Substitutions in a minibinder against a bacterial SDR family oxidoreductase

The target was a bacterial SDR family NAD(P)-dependent oxidoreductase, possibly a single domain of it.

Target sequence: MKTIAIIGAGPGLGFSLAKTFGKHGFRIALVSRTQDNQYAEQFNEMGIEAKGFAADITNKMQLTAAFQQIRNTFGTIDQVEFRSLMEICQ

Starting binder: DPSSESIPVRLERDKNGNQFVVRARQDSDGNVRFHVTVFDADGNEIRSFDVDENDVDEINDPSLKRLKQYLQILIVIMIAIFQ

Predicted complex (target, then binder):
């Protein structure tokens, strides 16, 4: 089973992207500056395995820790998706 | 080692609708290497090139400024994934 990490999950577009990958059998790692499990809970109710991970991507230590946690949780990271760089930093 | 598979990374579309897809891998020396492919708004590949992690800070082309920023972040991510 494959895993996608989506960085800078803002409202709207991040949800639609995650839903598309989840329907194709991906586990969803949602990376944002503050951990918000609301989207993960919605995906889990749809039968899509998803979890939130907190990181300020301008902080190298937080970014490293978040991606190590994703790998430890889901096993692999097979694809990464970036939102706008300004949204990622927000 | 054939287990050194590349990871596709999709970046935001630019103002002209072009999308950058970056395939990241780690070589046997631990260096991160990128293959960058640019697709136009219709999905046609219009450009491709390779970037070594050691060359990212030397990118000076103003049209690649956003790509440079993403690659700097991707180096951190790839090291974390590959360890």
């Amino acid at each position: 089973m494959k895993t996608i990490a989506i960085i800078g999950a803002g409202p709207g577009l991040g949800f639609s992207l995650a839903k598309t990958f989840g329907k194709h059998g991906f586990r969803i790692a949602l990376v944002s500056r503050t951990q918000d499990n609301q989207y993960a809970e919605q995906f889990n109710e749809m039968g899509i395995e998803a979890k939130g991970f907190a990181a300020d991507i301008t902080n190298k230590m937080q970014l490293t820790a978040a991606f190590q946690q994703i790998r430890n949780t889901f096993g692999t990271i097979d694809q990464v998706e970036f939102r706008s760089l300004m949204e990622i930093c927000q | 080692d054939p287990s050194s598979e590349s990871i596709p990374v999709r970046l935001e579309r630019d103002k002209n609708g072009n999308q950058f897809v970056v395939r990241a891998r780690q070589d046997s020396d631990g260096n991160v290497r990128f293959h960058v492919t640019v697709f136009d708004a219709d999905g046609n590949e219009i450009r491709s090139f390779d970037v070594d992690e050691n060359d990212v800070d030397e990118i000076n082309d103003p049209s690649l400024k956003r790509l440079k920023q993403y690659l700097q972040i991707l180096i951190v991510i790839m090291i974390a994934i590959f360890q």

All structures and binding effects described here were computed, not measured.

Carrying Glu12Pro, the binder of round 1 was predicted to be stronger than the starting design. In a binder loop, Glu12 had only grazed target Phe82, Ser84 and Leu85, whereas proline packed against Phe82, Arg83 and Ser84. Its rigid ring may have steadied the loop against this segment. The variant became the template, the best design so far, on which further substitutions were made.

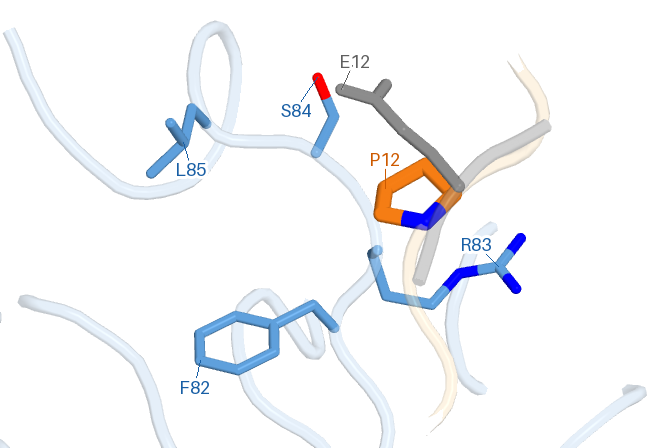
Glu12Pro beside target Phe82, Arg83, Ser84 and Leu85, with the old side chain gray, the new one orange and target residues blue. Throughout, dashed lines are the polar contacts of just the one model drawn; the text follows the consensus of the predictions, so the two can differ.

Round 2 evaluated Arg10Glu/Leu11Ile/Pro12Phe/Ile77Tyr, which hurt predicted binding severely. No reliable complex emerged, so the new contacts were unknown. In the template, Arg10 on the binder's first strand formed a salt bridge with target Glu81, and Ile77 on its second helix lay against target Leu63 and Phe67. Charge repulsion and crowding were plausible causes, but neither was isolated.

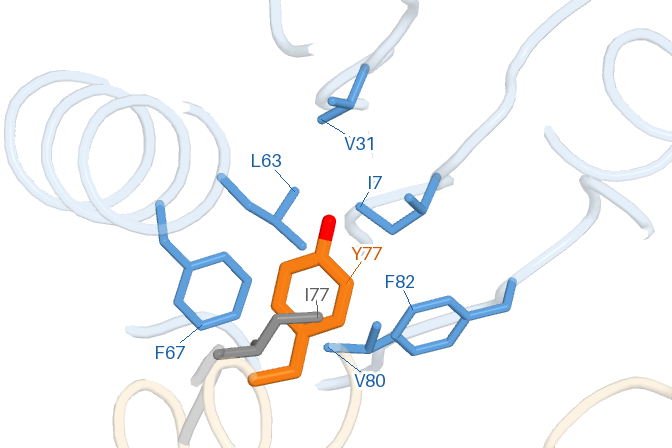
Ile77Tyr with target residues including Leu63, Phe67, Val80 and Phe82.

Weaker binding was computed for Ala80Asp in round 3. On the second helix, the aspartate gave up alanine's contact with target Thr64, met Phe67 and Gln68, and formed a salt bridge with Arg71. Binder Ile81, however, lost its backbone hydrogen bond to Arg71. The new ion pair perhaps failed to repay that loss and the cost of placing a charge beside an aromatic ring.

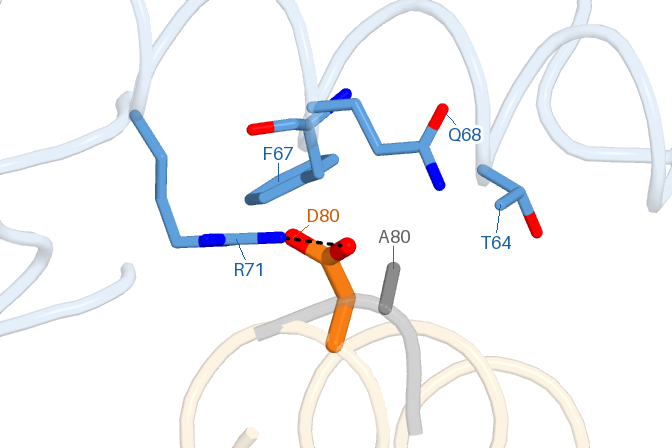
Ala80Asp with target Thr64, Phe67, Gln68 and Arg71.

The predicted effect of Val51Ile in round 4 was that binding became neither stronger nor weaker. Neither side chain at this position on the binder's fourth strand touched the target consistently. Binder Gln69 and Tyr70 lost interactions with target Leu85 at no evident cost, and the template was kept.

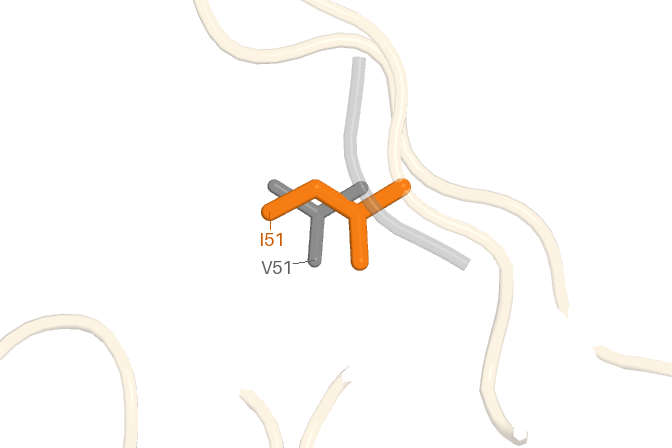
Val51Ile, with no target residue near enough to be drawn.

In round 5, the prediction for Pro12Gln/Arg66Leu/Tyr70Ile/Ala80Asn was a large loss of binding. Gln12 hydrogen bonded to the backbone of target Phe82 and Ser84, Leu66 settled against Leu85, and Asn80 kept alanine's contacts. Ile70 reached target Ile88 but lacked the tyrosine's packing and hydrogen bond with Leu85. Removing the proline and tyrosine rings may have outweighed the gains, although the substitutions could not be separated.

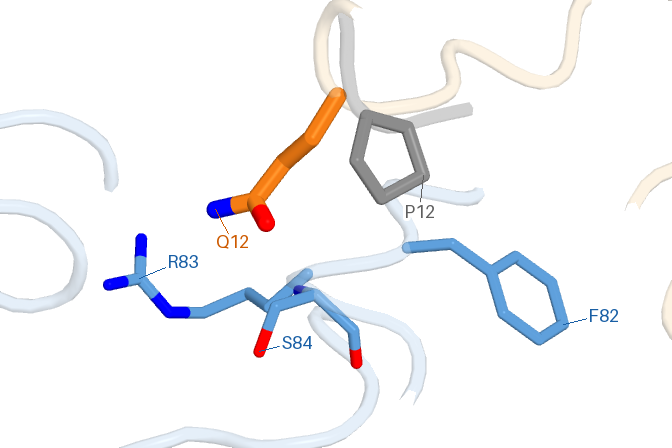
Pro12Gln with target Phe82, Arg83 and Ser84.

With Leu11Val/Pro12Glu, the binder of round 6 was expected to bind less tightly. The shorter Val11 hardly reached target Phe82, against which leucine had rested. Glu12 made hydrogen bonds to the target backbone but no longer packed on Phe82 or Arg83. The result agreed with round 1, though either substitution could have contributed.

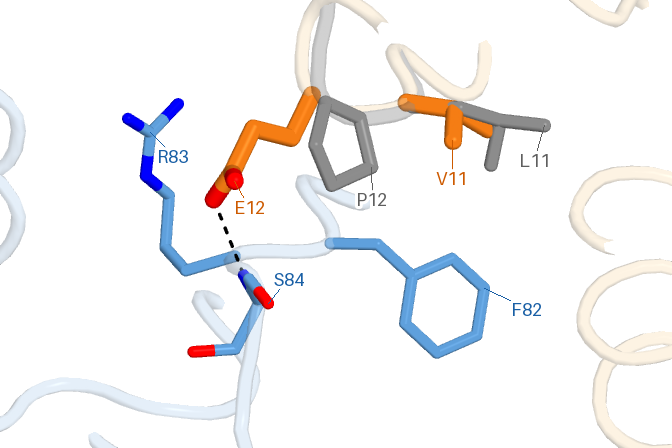
Leu11Val/Pro12Glu with target Phe82, Arg83 and Ser84.

Carrying Pro12Arg, the binder of round 7 was predicted to be weaker than the template. Arginine still touched target Arg83, bringing like charges together, and lost proline's contacts with Phe82 and Ser84. Since glutamate was also inferior here, the preference seemed to reflect proline's shape as well as any charge effect.

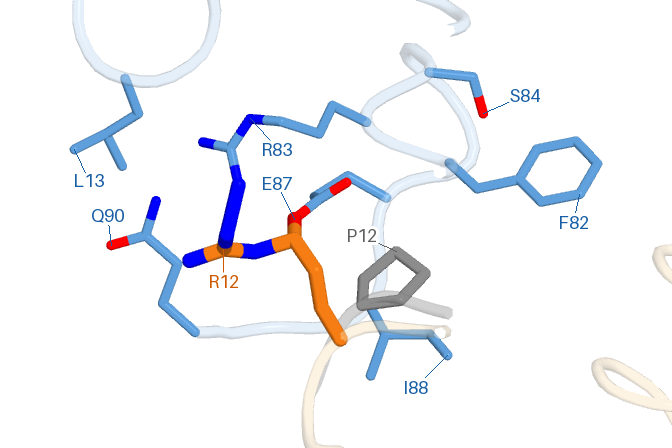
Pro12Arg with target residues including Phe82, Arg83 and Ser84.

Round 8 evaluated Ile7Val/Pro8Thr, which helped predicted binding. On the binder's first strand, Val7 kept isoleucine's contact with target Gln79. Thr8 gave up proline's packing on Gln79 but retained the backbone hydrogen bond with target Val80 and added one with Asp78. Unlike proline, threonine has a backbone NH to donate, which plausibly extended the strand pairing. The substitutions were not tested separately, and both entered the template.

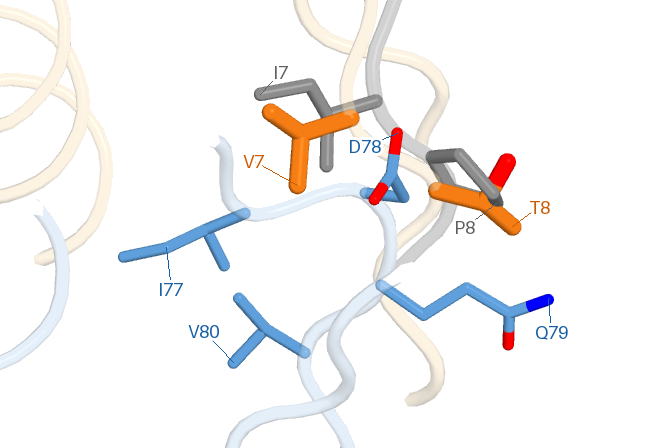
Ile7Val/Pro8Thr with target Ile77, Asp78, Gln79 and Val80.

Weaker binding was computed for Ile77Val in round 9. Valine touched the same target residues as isoleucine, Leu63 and Phe67, so the contacts alone did not explain the decline. Being a carbon shorter, it may have filled this hydrophobic site less completely.

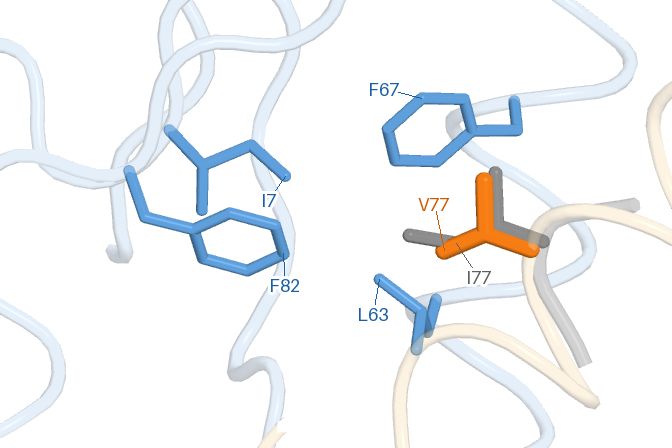
Binder Ile77Val with target Ile7, Leu63, Phe67 and Phe82.

The predicted effect of Val21Ile/Glu45Val/Ile46Leu/Leu74Ile in round 10 was stronger binding. Binder positions 21, 45 and 46 had no lasting target contact before or after, and Ile74 on the second helix only brushed target Phe82, against which leucine had packed. Elsewhere, binder Arg10 gained a salt bridge with target Glu81, and binder Arg66 came to rest on target Leu85. The benefit may therefore have been indirect, and no single substitution could be credited. This variant became the template.

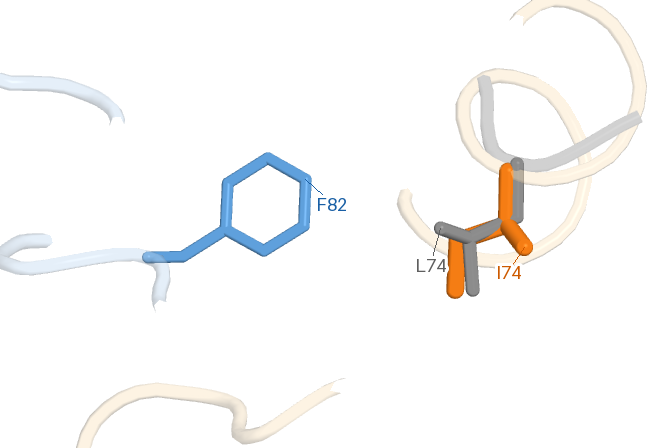
Leu74Ile beside target Phe82.

In round 11, the prediction for Arg10Leu/Tyr70Phe/Ile73Met/Ile77Val was a loss of binding. Leu10 preserved the backbone pairing with target Val80 and Phe82 but could not form the salt bridge with Glu81. Phe70 and Met73 stayed on target Phe82 while both left Met86. Val77 kept its partners but had already been unfavorable alone, so the cost of the other substitutions was uncertain.

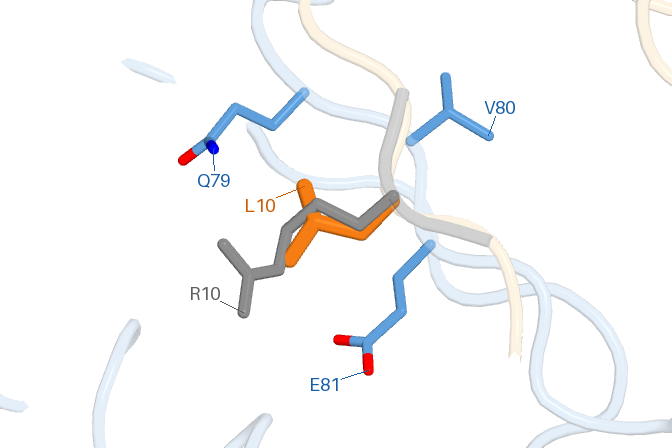
Arg10Leu with target Gln79, Val80 and Glu81.

With Val9Ala/Ile77Phe, the binder of round 12 was expected to bind far less tightly. Ala9 still touched target Phe82 but fell short of Val80. Phe77 traded target Leu63 for Val80, and neighboring binder Val76 lost target Lys60 and Leu63. The bulky ring may have displaced the helix instead of filling the space left at position 9.

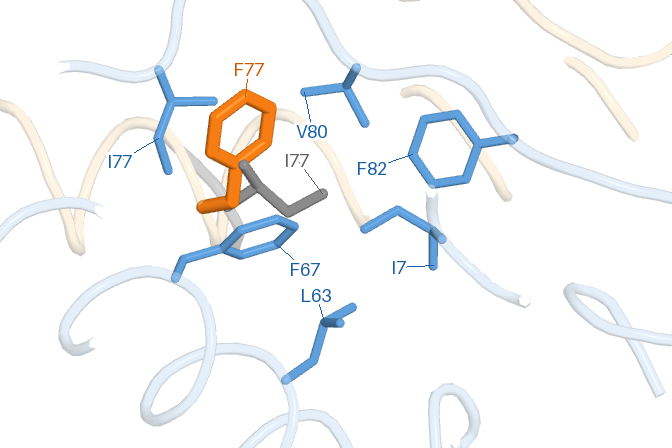
Binder Ile77Phe with target residues including Leu63, Phe67, Val80 and Phe82.

Carrying Leu11Val/Pro12Leu/Ile77Met/Ala80Tyr, the binder of round 13 was predicted to be much weaker than the template. It could not be placed on the target with confidence. The substitutions altered both the residues lying on target Phe82 and those facing the target helix at Leu63, Thr64 and Phe67, leaving the cause unresolved.

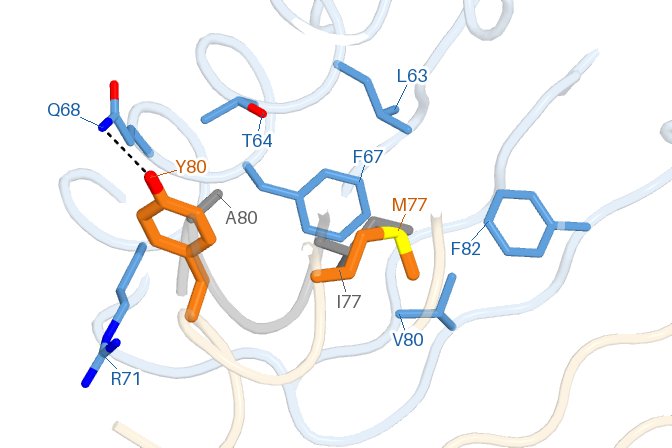
Ile77Met/Ala80Tyr with target residues including Leu63, Thr64, Phe67 and Arg71.

Round 14 evaluated Val7Asn, which hurt predicted binding severely. Asparagine left target Gln79 and made only glancing contact with target Ile77 and Asp78, while binder Thr8 lost its backbone hydrogen bond with Asp78. Valine and isoleucine favor strand conformations more than asparagine does, so the end of the pairing may have frayed.

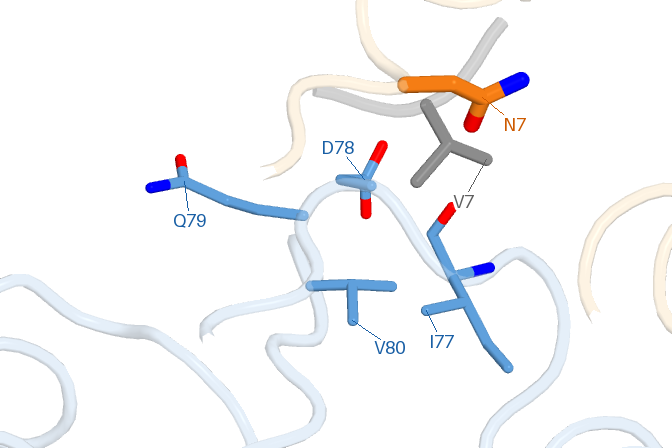
Val7Asn with target Ile77, Asp78, Gln79 and Val80.

Much weaker binding was computed for Val7Asn/Pro12Glu in round 15. No dependable binding mode was found, so new contacts could not be assigned. The loss fitted rounds 1 and 14, which had favored proline and valine at these opposite ends of the paired segment.

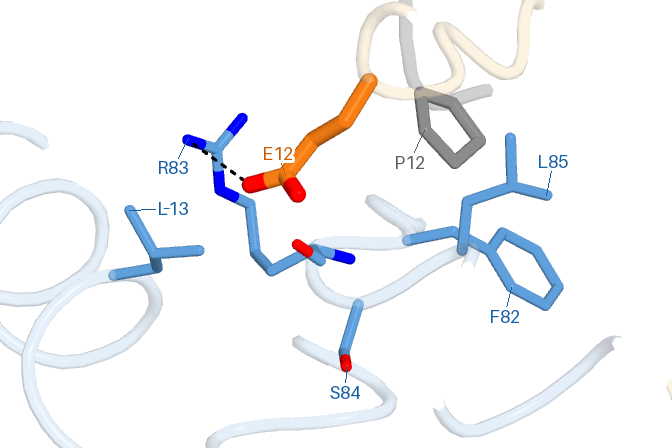
Pro12Glu with target residues including Phe82, Arg83, Ser84 and Leu85.

The predicted effect of Val76Ala/Ala80Gln in round 16 was that binding became much weaker. Valine had packed against target Lys60 and Leu63, whereas Ala76 merely skimmed Lys60 and Thr64. Gln80 spread onto target Phe67 and Gln68 but lost the backbone hydrogen bond to Arg71. Binder Val7 and Leu11 also lost their packing, suggesting a shift across the interface.

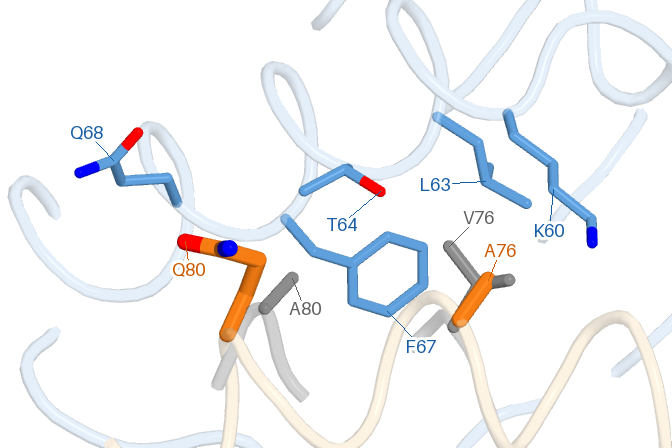
Val76Ala/Ala80Gln with target Lys60, Leu63, Thr64, Phe67 and Gln68.

In round 17, the prediction for Ser6Glu/Arg10Leu/Val76Gly/Ala80Val was a loss of binding. Glu6, like serine, stayed at the fringe near target Asp78. Leu10 again gave up the salt bridge with Glu81, and Gly76 had no sustained target contact. Val80 of the binder added packing on target Phe67 and Gln68 and kept the bond to Arg71, apparently too little to offset these losses.

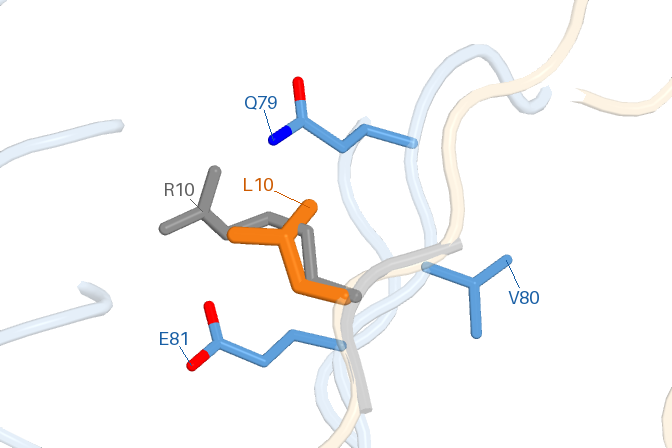
Arg10Leu with target Gln79, Val80 and Glu81.

The best design overall was the template from round 10, carrying Ile7Val/Pro8Thr/Glu12Pro/Val21Ile/Glu45Val/Ile46Leu/Leu74Ile. Its interface was modelled with confidence, and it was predicted to bind far better than the starting design.

Final binder: DPSSESVTVRLPRDKNGNQFIVRARQDSDGNVRFHVTVFDADGNVLRSFDVDENDVDEINDPSLKRLKQYLQIIIVIMIAIFQ

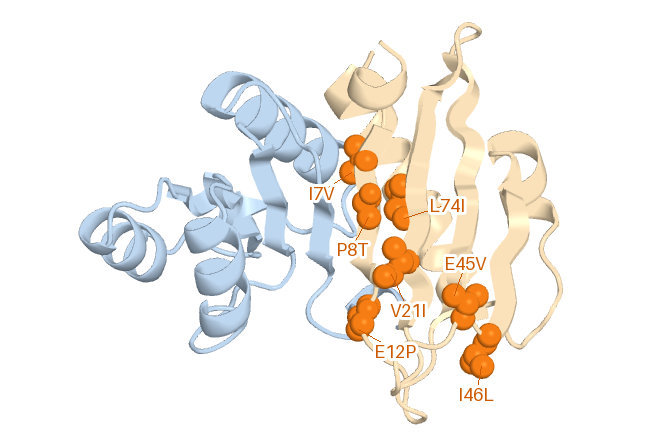
The whole final complex, with the target pale blue, the binder pale orange and side chains differing from the start as orange spheres.

The predictions favored a binder strand paired with the target backbone from Asp78 to Phe82. This called for a branched hydrophobic residue at binder position 7, a free backbone NH at 8, valine and leucine at 9 and 11 against target Phe82, arginine at 10 opposite Glu81, and proline at 12. On the binder helix, they favored Tyr70 and Ile73 over target Phe82 and Met86, Val76 and Ile77 against Leu63, Ile77 and Ile81 against Phe67, and a small Ala80 beside Thr64, with the backbone at 80 and 81 bonded to target Arg71.

The clearest things to avoid were asparagine at binder position 7, charged residues at 12, the shorter valine at 77 and aspartate at 80. Aromatic rings at 77, trimming at 9, 11 or 76, and removal of Arg10 were also disfavored, but only in combination with other substitutions.